The surface this nanobody covers belongs to a bacterial acylphosphatase-like domain-containing protein. It is a patch of strands and adjoining loops, where hydrophobic side chains lie among polar and charged ones.

Target: MHKCLIITFSVLSQDDFLRGFIQKNAAKFGLEGTAQFIEDGLVKIHACGAKDEVDNFLDLLHKSAAEKGLEDIEIEPFMKDRDFRGIFRVIGEE

Starting nanobody: QVQLVESGGGLVQAGGSLRLSCAASGSTSRIEIMGWYRQAPGKQRELVAAIILGRRLKYADSVKGRFTLSRDNAKNTVYLQMNSLKPEDTAVYYCNVYKDRRYWGQGTQVTVSS

Here is the predicted structure of the unmutated complex.
């Protein structure tokens, strides 16, 4: 079963370690999409993949929240309306 | 679309206080960030304070302990209380909203004299 989620949360620090953590784990779970880092400390992730792998990625974010300083994790399903080409990318605000 | 109306800037002596206001109107549901940036002559625009996802407050290190960002949800308005003002706080202060993109106010001048 295939699933697409928008995952949104806030952070106080947007260092390369957090970006790498998200990139590595989304790729490990076979997800495609983007993680967009907004300057003030908002992160918006569009993630598509197998239902269980998307759920595993979300569960990892919740389990890592205290250590990584993630707060206010929210999810929203979305209809895939663009081609992510089977890859997951970390991108900036623009 | 989001429209922003700023007020409260002016001239104040060092050590003084000002309170800035920014009212958001238009399509204001699901605003993700509200806050303030500032730009001094010859410098890049910088974050001063923001409320992220309606809950997390972020302040620039240079203003922590002196500036307080707060909001009035009923009015879709944020306030920046600026205390213990220093000449280096002199800048144009811009209200900012993020909802899928950035929206900016016209800016309000704050001048802190020695």
């Amino acid at each position: 079963m295939h699933k697409c989620l928008i995952i949104t949360f806030s952070v106080l620090s947007q260092d390369d370690f957090l970006r790498g953590f998200i990139q590595k784990n989304a790729a490990k779970f076979g997800l495609e999409g983007t993680a967009q880092f907004i300057e003030d400390g908002l992160v918006k992730i569009h993630a598509c993949g197998a239902k269980d792998e998307v759920d595993n990625f979300l569960d990892l974010l919740h389990k890592s929240a205290a250590e990584k300083g993630l707060e206010d994790i929210e999810i929203e399903p979305f209809m895939k309306d663009r081609d992510f080409r089977g890859i997951f990318r970390v991108i900036g605000e623009e | 679309q989001v429209q922003l109306v700023e007020s409260g800037g002016g001239l104040v002596q060092a050590g003084g206080s000002l309170r800035l206001s920014c009212a958001a109107s238009g399509s204001t549901s699901r605003i993700e960030i509200m806050g303030w940036y500032r730009q001094a002559p010859g410098k890049q625009r910088e974050l001063v304070a923001a409320i992220i996802l309606g809950r997390r407050l972020k302040y620039a290190d240079s203003v922590k302990g002196r500036f307080t960002l707060s909001r009035d949800n009923a009015k879709n308005t944020v306030y920046l209380q600026m205390n213990s003002l220093k000449p280096e706080d002199t800048a144009v202060y811009y209200c900012n909203v993020y909802k899928d993109r950035r929206y900016w106010g016209q800016g309000t001048q704050v001048t802190v004299s020695s």

All structures and effects here come from comparing computed predictions, and none is measured. Numbering runs sequentially along each chain, without an antibody scheme. Every mutation is in the binder, and each mutant is made from and compared with the template, the best design so far.

## Position 57

How does Leu57→Val alter the interaction? It is predicted to stay about the same. Neither side chain makes steady contact with the target from this CDR2 position, which probably explains the tolerance. Binder Leu53 picks up a contact with target Asp72, but the template is unchanged.

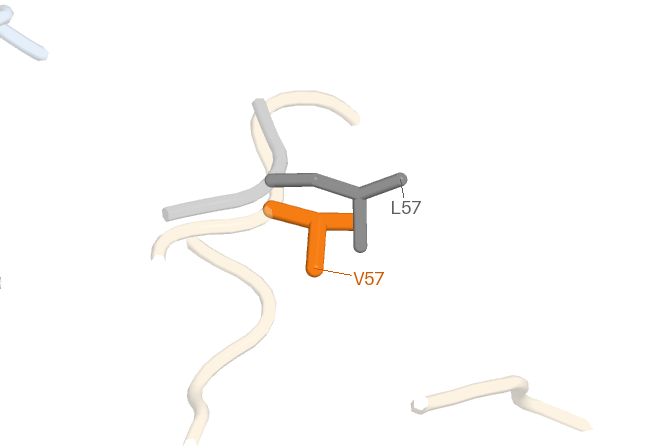
Leu57→Val has no target residue near enough to draw; close-ups show old side chains in gray, new ones in orange and target residues in blue. Throughout, dashed lines are the polar contacts of just the one model drawn; the text follows the consensus of the predictions, so the two can differ.

## Positions 52 and 53

Do Ile52→Val and Leu53→Val leave binding intact? No, predicted binding is badly impaired, with no reliable placement of the binder. In the template's CDR2, Ile52 rests against target Ser10, Asp40, Gly41 and Leu42, and Leu53 against Thr8, Phe9 and Leu42. Shorter valines may leave this patch underfilled. The pair is dropped.

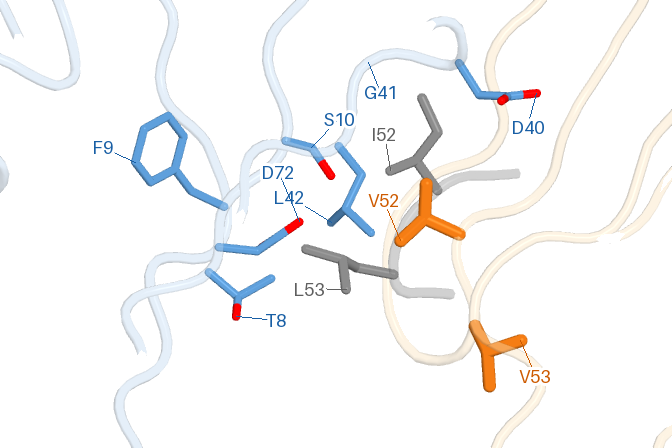
Ile52→Val and Leu53→Val with target Thr8, Phe9, Ser10 and Leu42.

## Positions 98 and 102

Are Tyr98→Asp and Arg102→Leu likely to harm binding? Yes, severely: the prediction finds no convincing complex, and the template stays. In CDR3, Tyr98 covers target Ile38 and Leu42, while Arg102 forms salt bridges with Asp40 and Glu93. Putting charge on a hydrophobic patch and removing a partner for acids could each be costly.

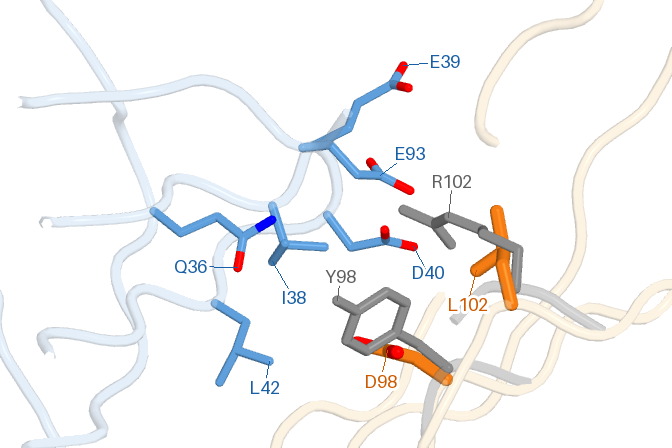
Tyr98→Asp and Arg102→Leu, overlaid on the template's pose, with target Ile38, Asp40, Leu42 and Glu93.

## Position 98

Is binding preserved, improved or reduced after Tyr98→Trp? It is predicted to improve. The ring's contacts shift from target Ile38 and Leu42 to Gln36, Ile38 and Glu93. Its broader face seems to outweigh the loss of binder Asp100's salt bridge to target Lys44. This mutant becomes the template.

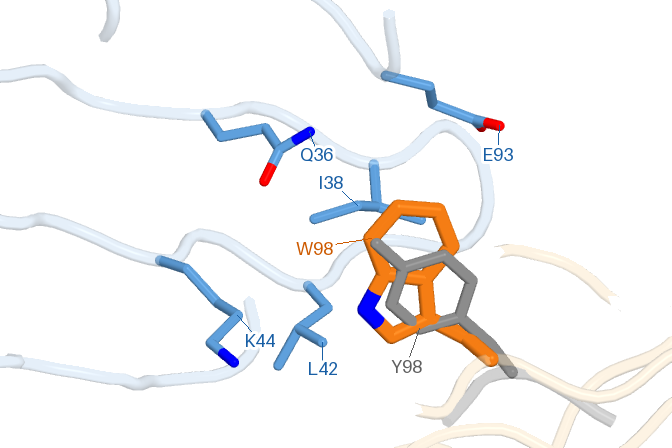
Tyr98→Trp with target Gln36, Ile38, Leu42 and Glu93.

## Positions 55 and 58

What do Arg55→Lys and Lys58→Arg do to affinity? They raise predicted affinity, and both are carried forward. In CDR2, position 55 goes from a salt bridge with target Asp72 to simple contact, while 58 only grazes the target either way. Binder Arg56 gains a salt bridge to Asp72 but loses target Val11, and binder Tyr37 loses a hydrogen bond to Glu39. These exchanges do not clearly explain the gain.

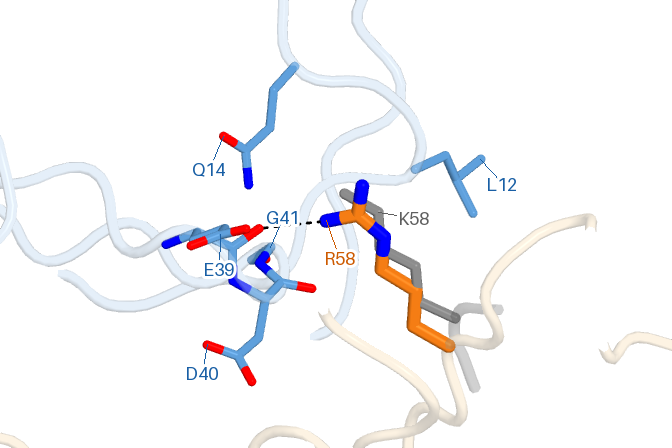
Lys58→Arg with target Leu12, Glu39, Asp40 and Gly41.

## Positions 52 and 55

How do Ile52→Glu and Lys55→Thr alter the interaction? It is greatly diminished in the prediction, leaving no dependable pose. Glutamate would bring negative charge to where Ile52 meets target Asp40 and Leu42, and threonine removes a positive charge beside target Asp72. Neither is kept.

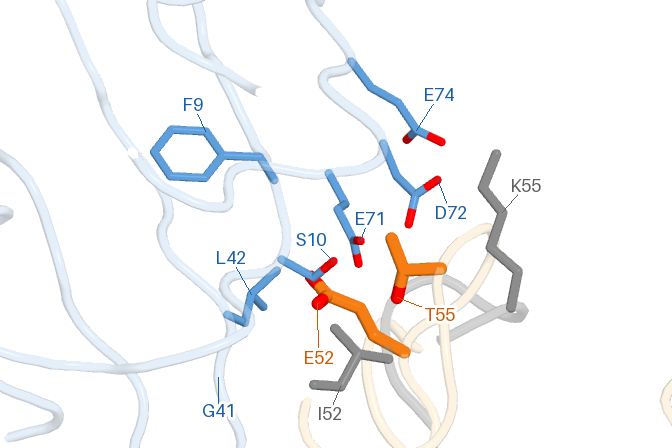
Ile52→Glu and Lys55→Thr, overlaid on the template's pose, with target Ser10, Leu42 and Asp72.

## Positions 55 and 102

Do Lys55→His and Arg102→Tyr leave binding intact? No, predicted binding falls sharply and the binder cannot be placed with confidence. Mostly neutral rings replace the positive groups facing target Asp72 and the Asp40 and Glu93 pair, plausibly leaving those acids short of partners. The template stands.

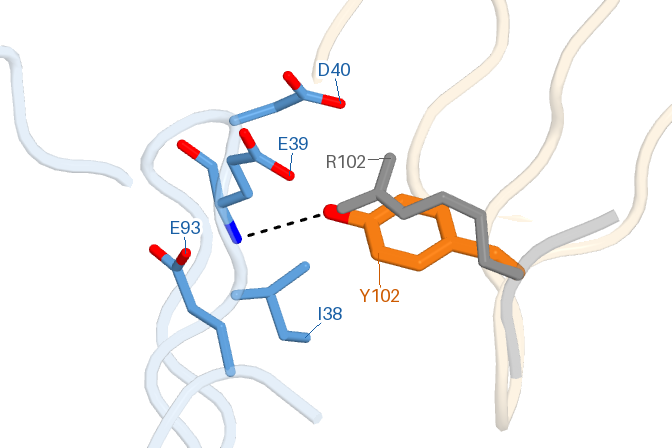
Arg102→Tyr with target Ile38, Asp40 and Glu93.

## Glycines at 58 and 102

Are Arg58→Gly and Arg102→Gly likely to be harmful? Yes, very: no trustworthy complex is predicted, and both are discarded. Arg58 only brushes target Asp40, so losing Arg102's salt bridges to Asp40 and Glu93 is the more obvious suspect. Glycines may also loosen the binder's backbone.

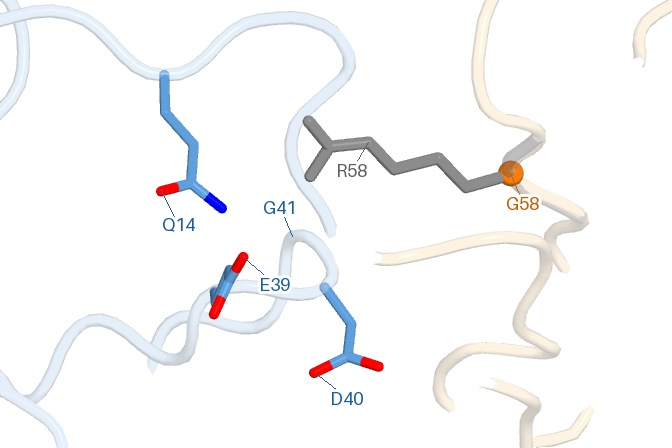
Arg58→Gly, overlaid on the template's pose, with target Gln14, Glu39 and Asp40.

## Tyrosine at 58, serine at 102

Is binding preserved, improved or reduced after Arg58→Tyr and Arg102→Ser? It is predicted to be greatly reduced, with no settled pose, so the template remains. Serine is short and uncharged, a poor substitute between target Asp40 and Glu93. Every replacement of Arg102 so far has fared badly, though always alongside another mutation.

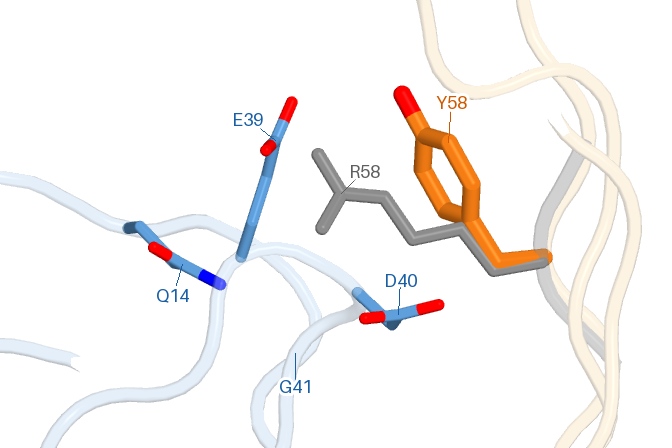
Arg58→Tyr, overlaid on the template's pose, with target Gln14, Glu39 and Asp40.

## Positions 50 and 56

What do Ala50→Thr and Arg56→Phe do to affinity? They raise it in the prediction, making this CDR2 mutant the template. Thr50 keeps alanine's contact with target Asp40 and adds a hydrogen bond to it. Phe56 lies against target Ser10, Glu71 and Asp72 as arginine did, without the salt bridges. Binder Arg58 gains a hydrogen bond to Ser10, so part of the benefit may be indirect.

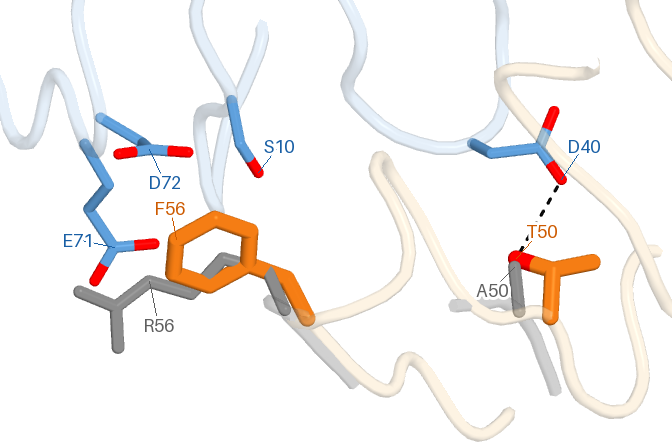
Ala50→Thr and Arg56→Phe with target Ser10, Asp40, Glu71 and Asp72.

## Position 58

How does Arg58→Tyr alone alter the interaction? It is predicted to weaken drastically, with no credible pose. In this template, Arg58 hydrogen-bonds to target Ser10 and the Val11 backbone, touches Leu12 and forms a salt bridge with Glu71. A rigid, neutral ring probably cannot serve all these partners. Arginine stays.

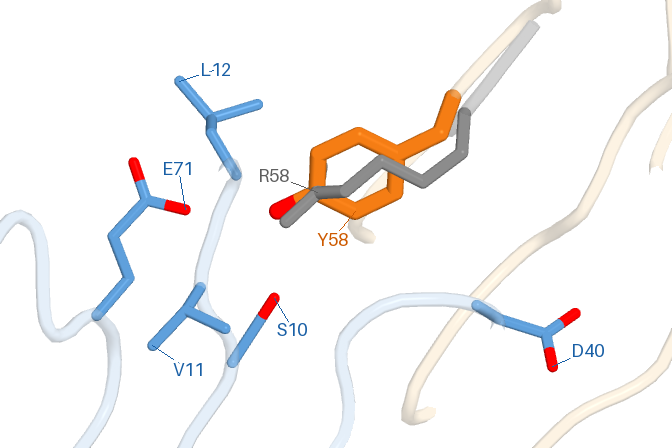
Arg58→Tyr, overlaid on the template's pose, with target Ser10, Val11, Leu12 and Glu71.

## Positions 52 and 56

Do Ile52→Gln and Phe56→Leu leave binding intact? No, modelled binding is heavily impaired, and neither is kept. Gln52 trades packing against target Asp40, Gly41 and Leu42 for hydrogen bonds to Ser10 and the Asp40 backbone. Leu56 retains Ser10 but loses Glu71 and Asp72. Binder Thr50's hydrogen bond also goes, as do contacts from Glu32 and Ile33. The new polar bonds apparently cannot repay these losses.

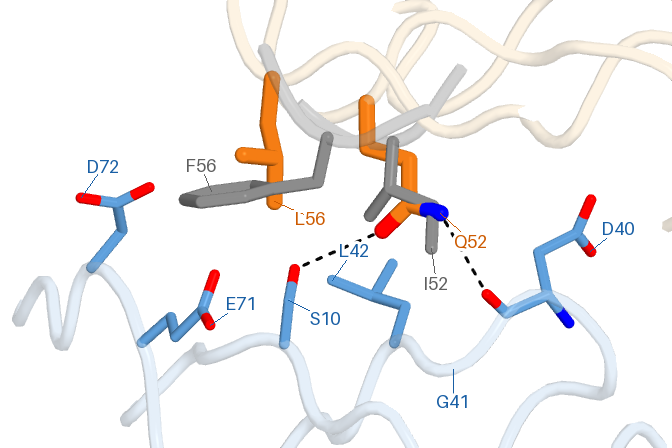
Ile52→Gln and Phe56→Leu with target Ser10, Asp40, Leu42 and Glu71.

## Positions 55 and 58 again

Are Lys55→Arg and Arg58→Lys likely to be harmful? Yes, the predicted loss is large, even though these are the starting residues. Either side chain at 55 forms a salt bridge with target Asp72. Lys58 bonds to the target backbone at Val11, Leu12 and Asp40, but misses Ser10 and Glu71. This suggests that arginine's branched tip now matters at 58. The template holds.

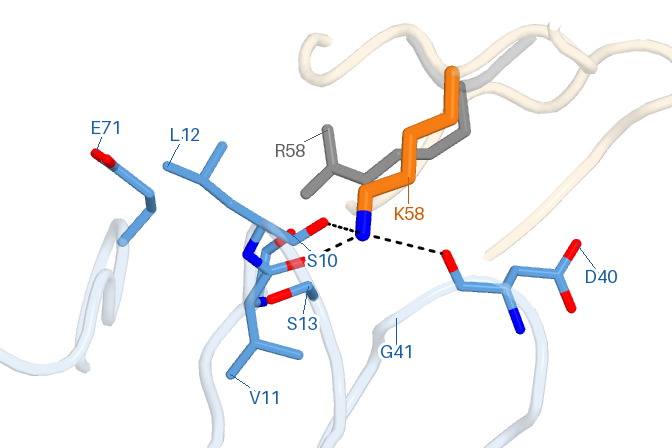
Arg58→Lys with target Ser10, Val11, Leu12, Asp40 and Glu71.

## Positions 56 and 98

Is binding preserved, improved or reduced after Phe56→Leu and Trp98→Arg? It is strongly reduced in the prediction, and the pair is set aside. Leu56 touches target Ser10 and Leu12 but again loses Glu71 and Asp72. Arg98 keeps Ile38, gives up Gln36 and Glu93, and sits near target Lys44, where like charges may repel. Binder Arg58 also loses its bond to Ser10.

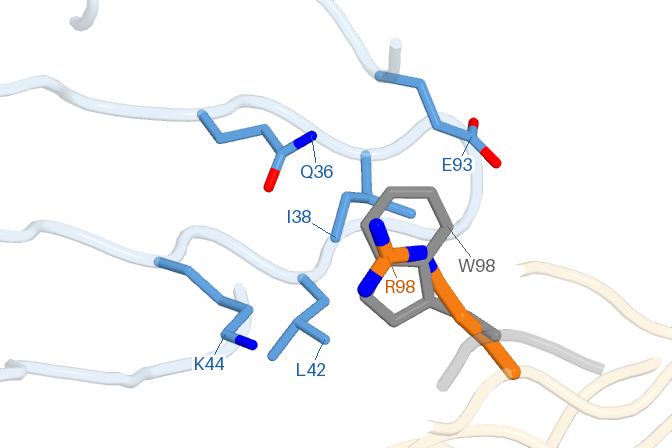
Trp98→Arg with target Gln36, Ile38, Lys44 and Glu93.

## Position 56

What does Phe56→Arg do to affinity? It lowers predicted affinity, so phenylalanine stays. Arginine restores salt bridges to target Glu71 and Asp72, and binder Lys55 gains one to Glu74. However, position 56 no longer touches target Ser10, and binder Arg58 loses its hydrogen bond there. With Thr50 present, the ring seems to organize this corner better than an extra charge does.

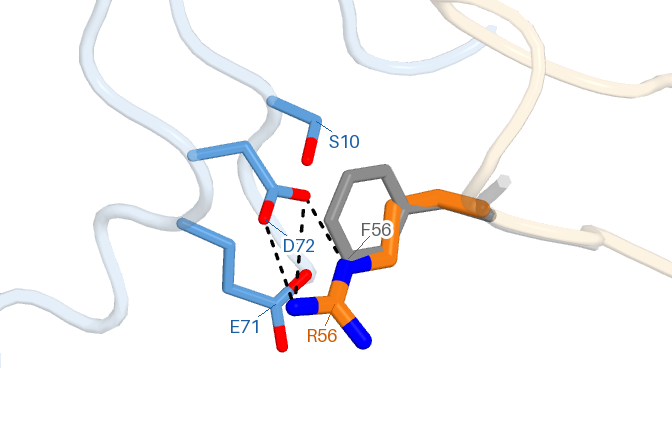
Phe56→Arg with target Ser10, Glu71 and Asp72.

## Positions 32 and 53

How do Glu32→Trp and Leu53→Met alter the interaction? It is predicted to be essentially unaltered, and the template is retained. In CDR1, Trp32 gives up the salt bridge to target Lys44 but still touches Lys44 and Leu42, adding Thr8 and Glu74. Met53 keeps Leu42 and exchanges Thr8 for Phe9, Ser10, Asp72 and Glu74. Wider contact may simply offset the lost charge pair.

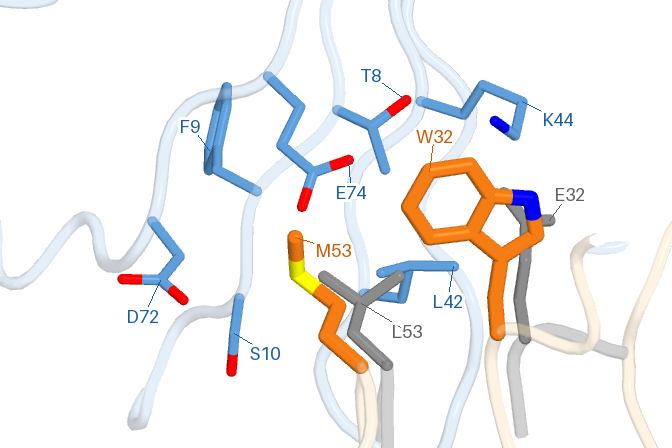
Glu32→Trp and Leu53→Met with target Thr8, Leu42, Lys44 and Glu74.

## What this target wants

The best design carries Ala50→Thr, Arg55→Lys, Arg56→Phe, Lys58→Arg and Tyr98→Trp. It is predicted to bind far better than the start, with a confidently modelled interface.

Final nanobody: QVQLVESGGGLVQAGGSLRLSCAASGSTSRIEIMGWYRQAPGKQRELVATIILGKFLRYADSVKGRFTLSRDNAKNTVYLQMNSLKPEDTAVYYCNVWKDRRYWGQGTQVTVSS

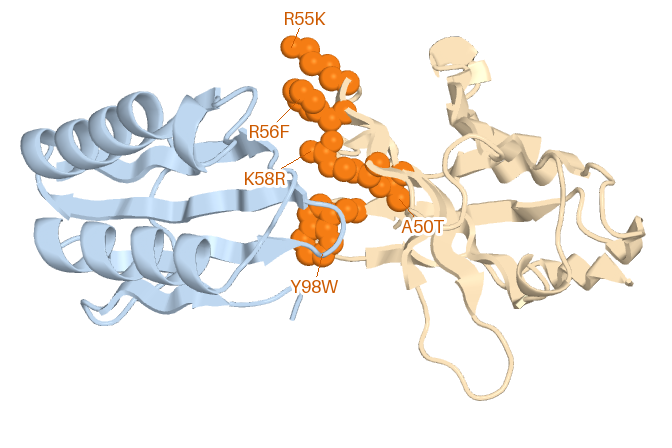
The final complex, with the target pale blue, the binder pale orange and the mutated side chains as orange spheres.

The predictions favor hydrophobic cover around target Leu42, supplied by binder Ile33, Ile52 and Leu53. They favor aromatic rings at two binder positions: tryptophan at 98 over target Ile38, and phenylalanine at 56 beside Ser10, Glu71 and Asp72.

The target's acids are met by binder Arg58 at Glu71, Lys55 at Asp72, Arg30 at Glu76, and Arg102 at Asp40 and Glu93. Binder Thr50 and Tyr37 add hydrogen bonds to Asp40. Of these, only Arg58 is tested alone.

Binder position 57 tolerates valine, and 32 and 53 accept tryptophan and methionine together. The predictions discourage replacing Arg58 or returning arginine to 56. On evidence from paired mutations, they also discourage smaller or polar side chains at 52, leucine at 56, charge at 98 and removal of Arg102.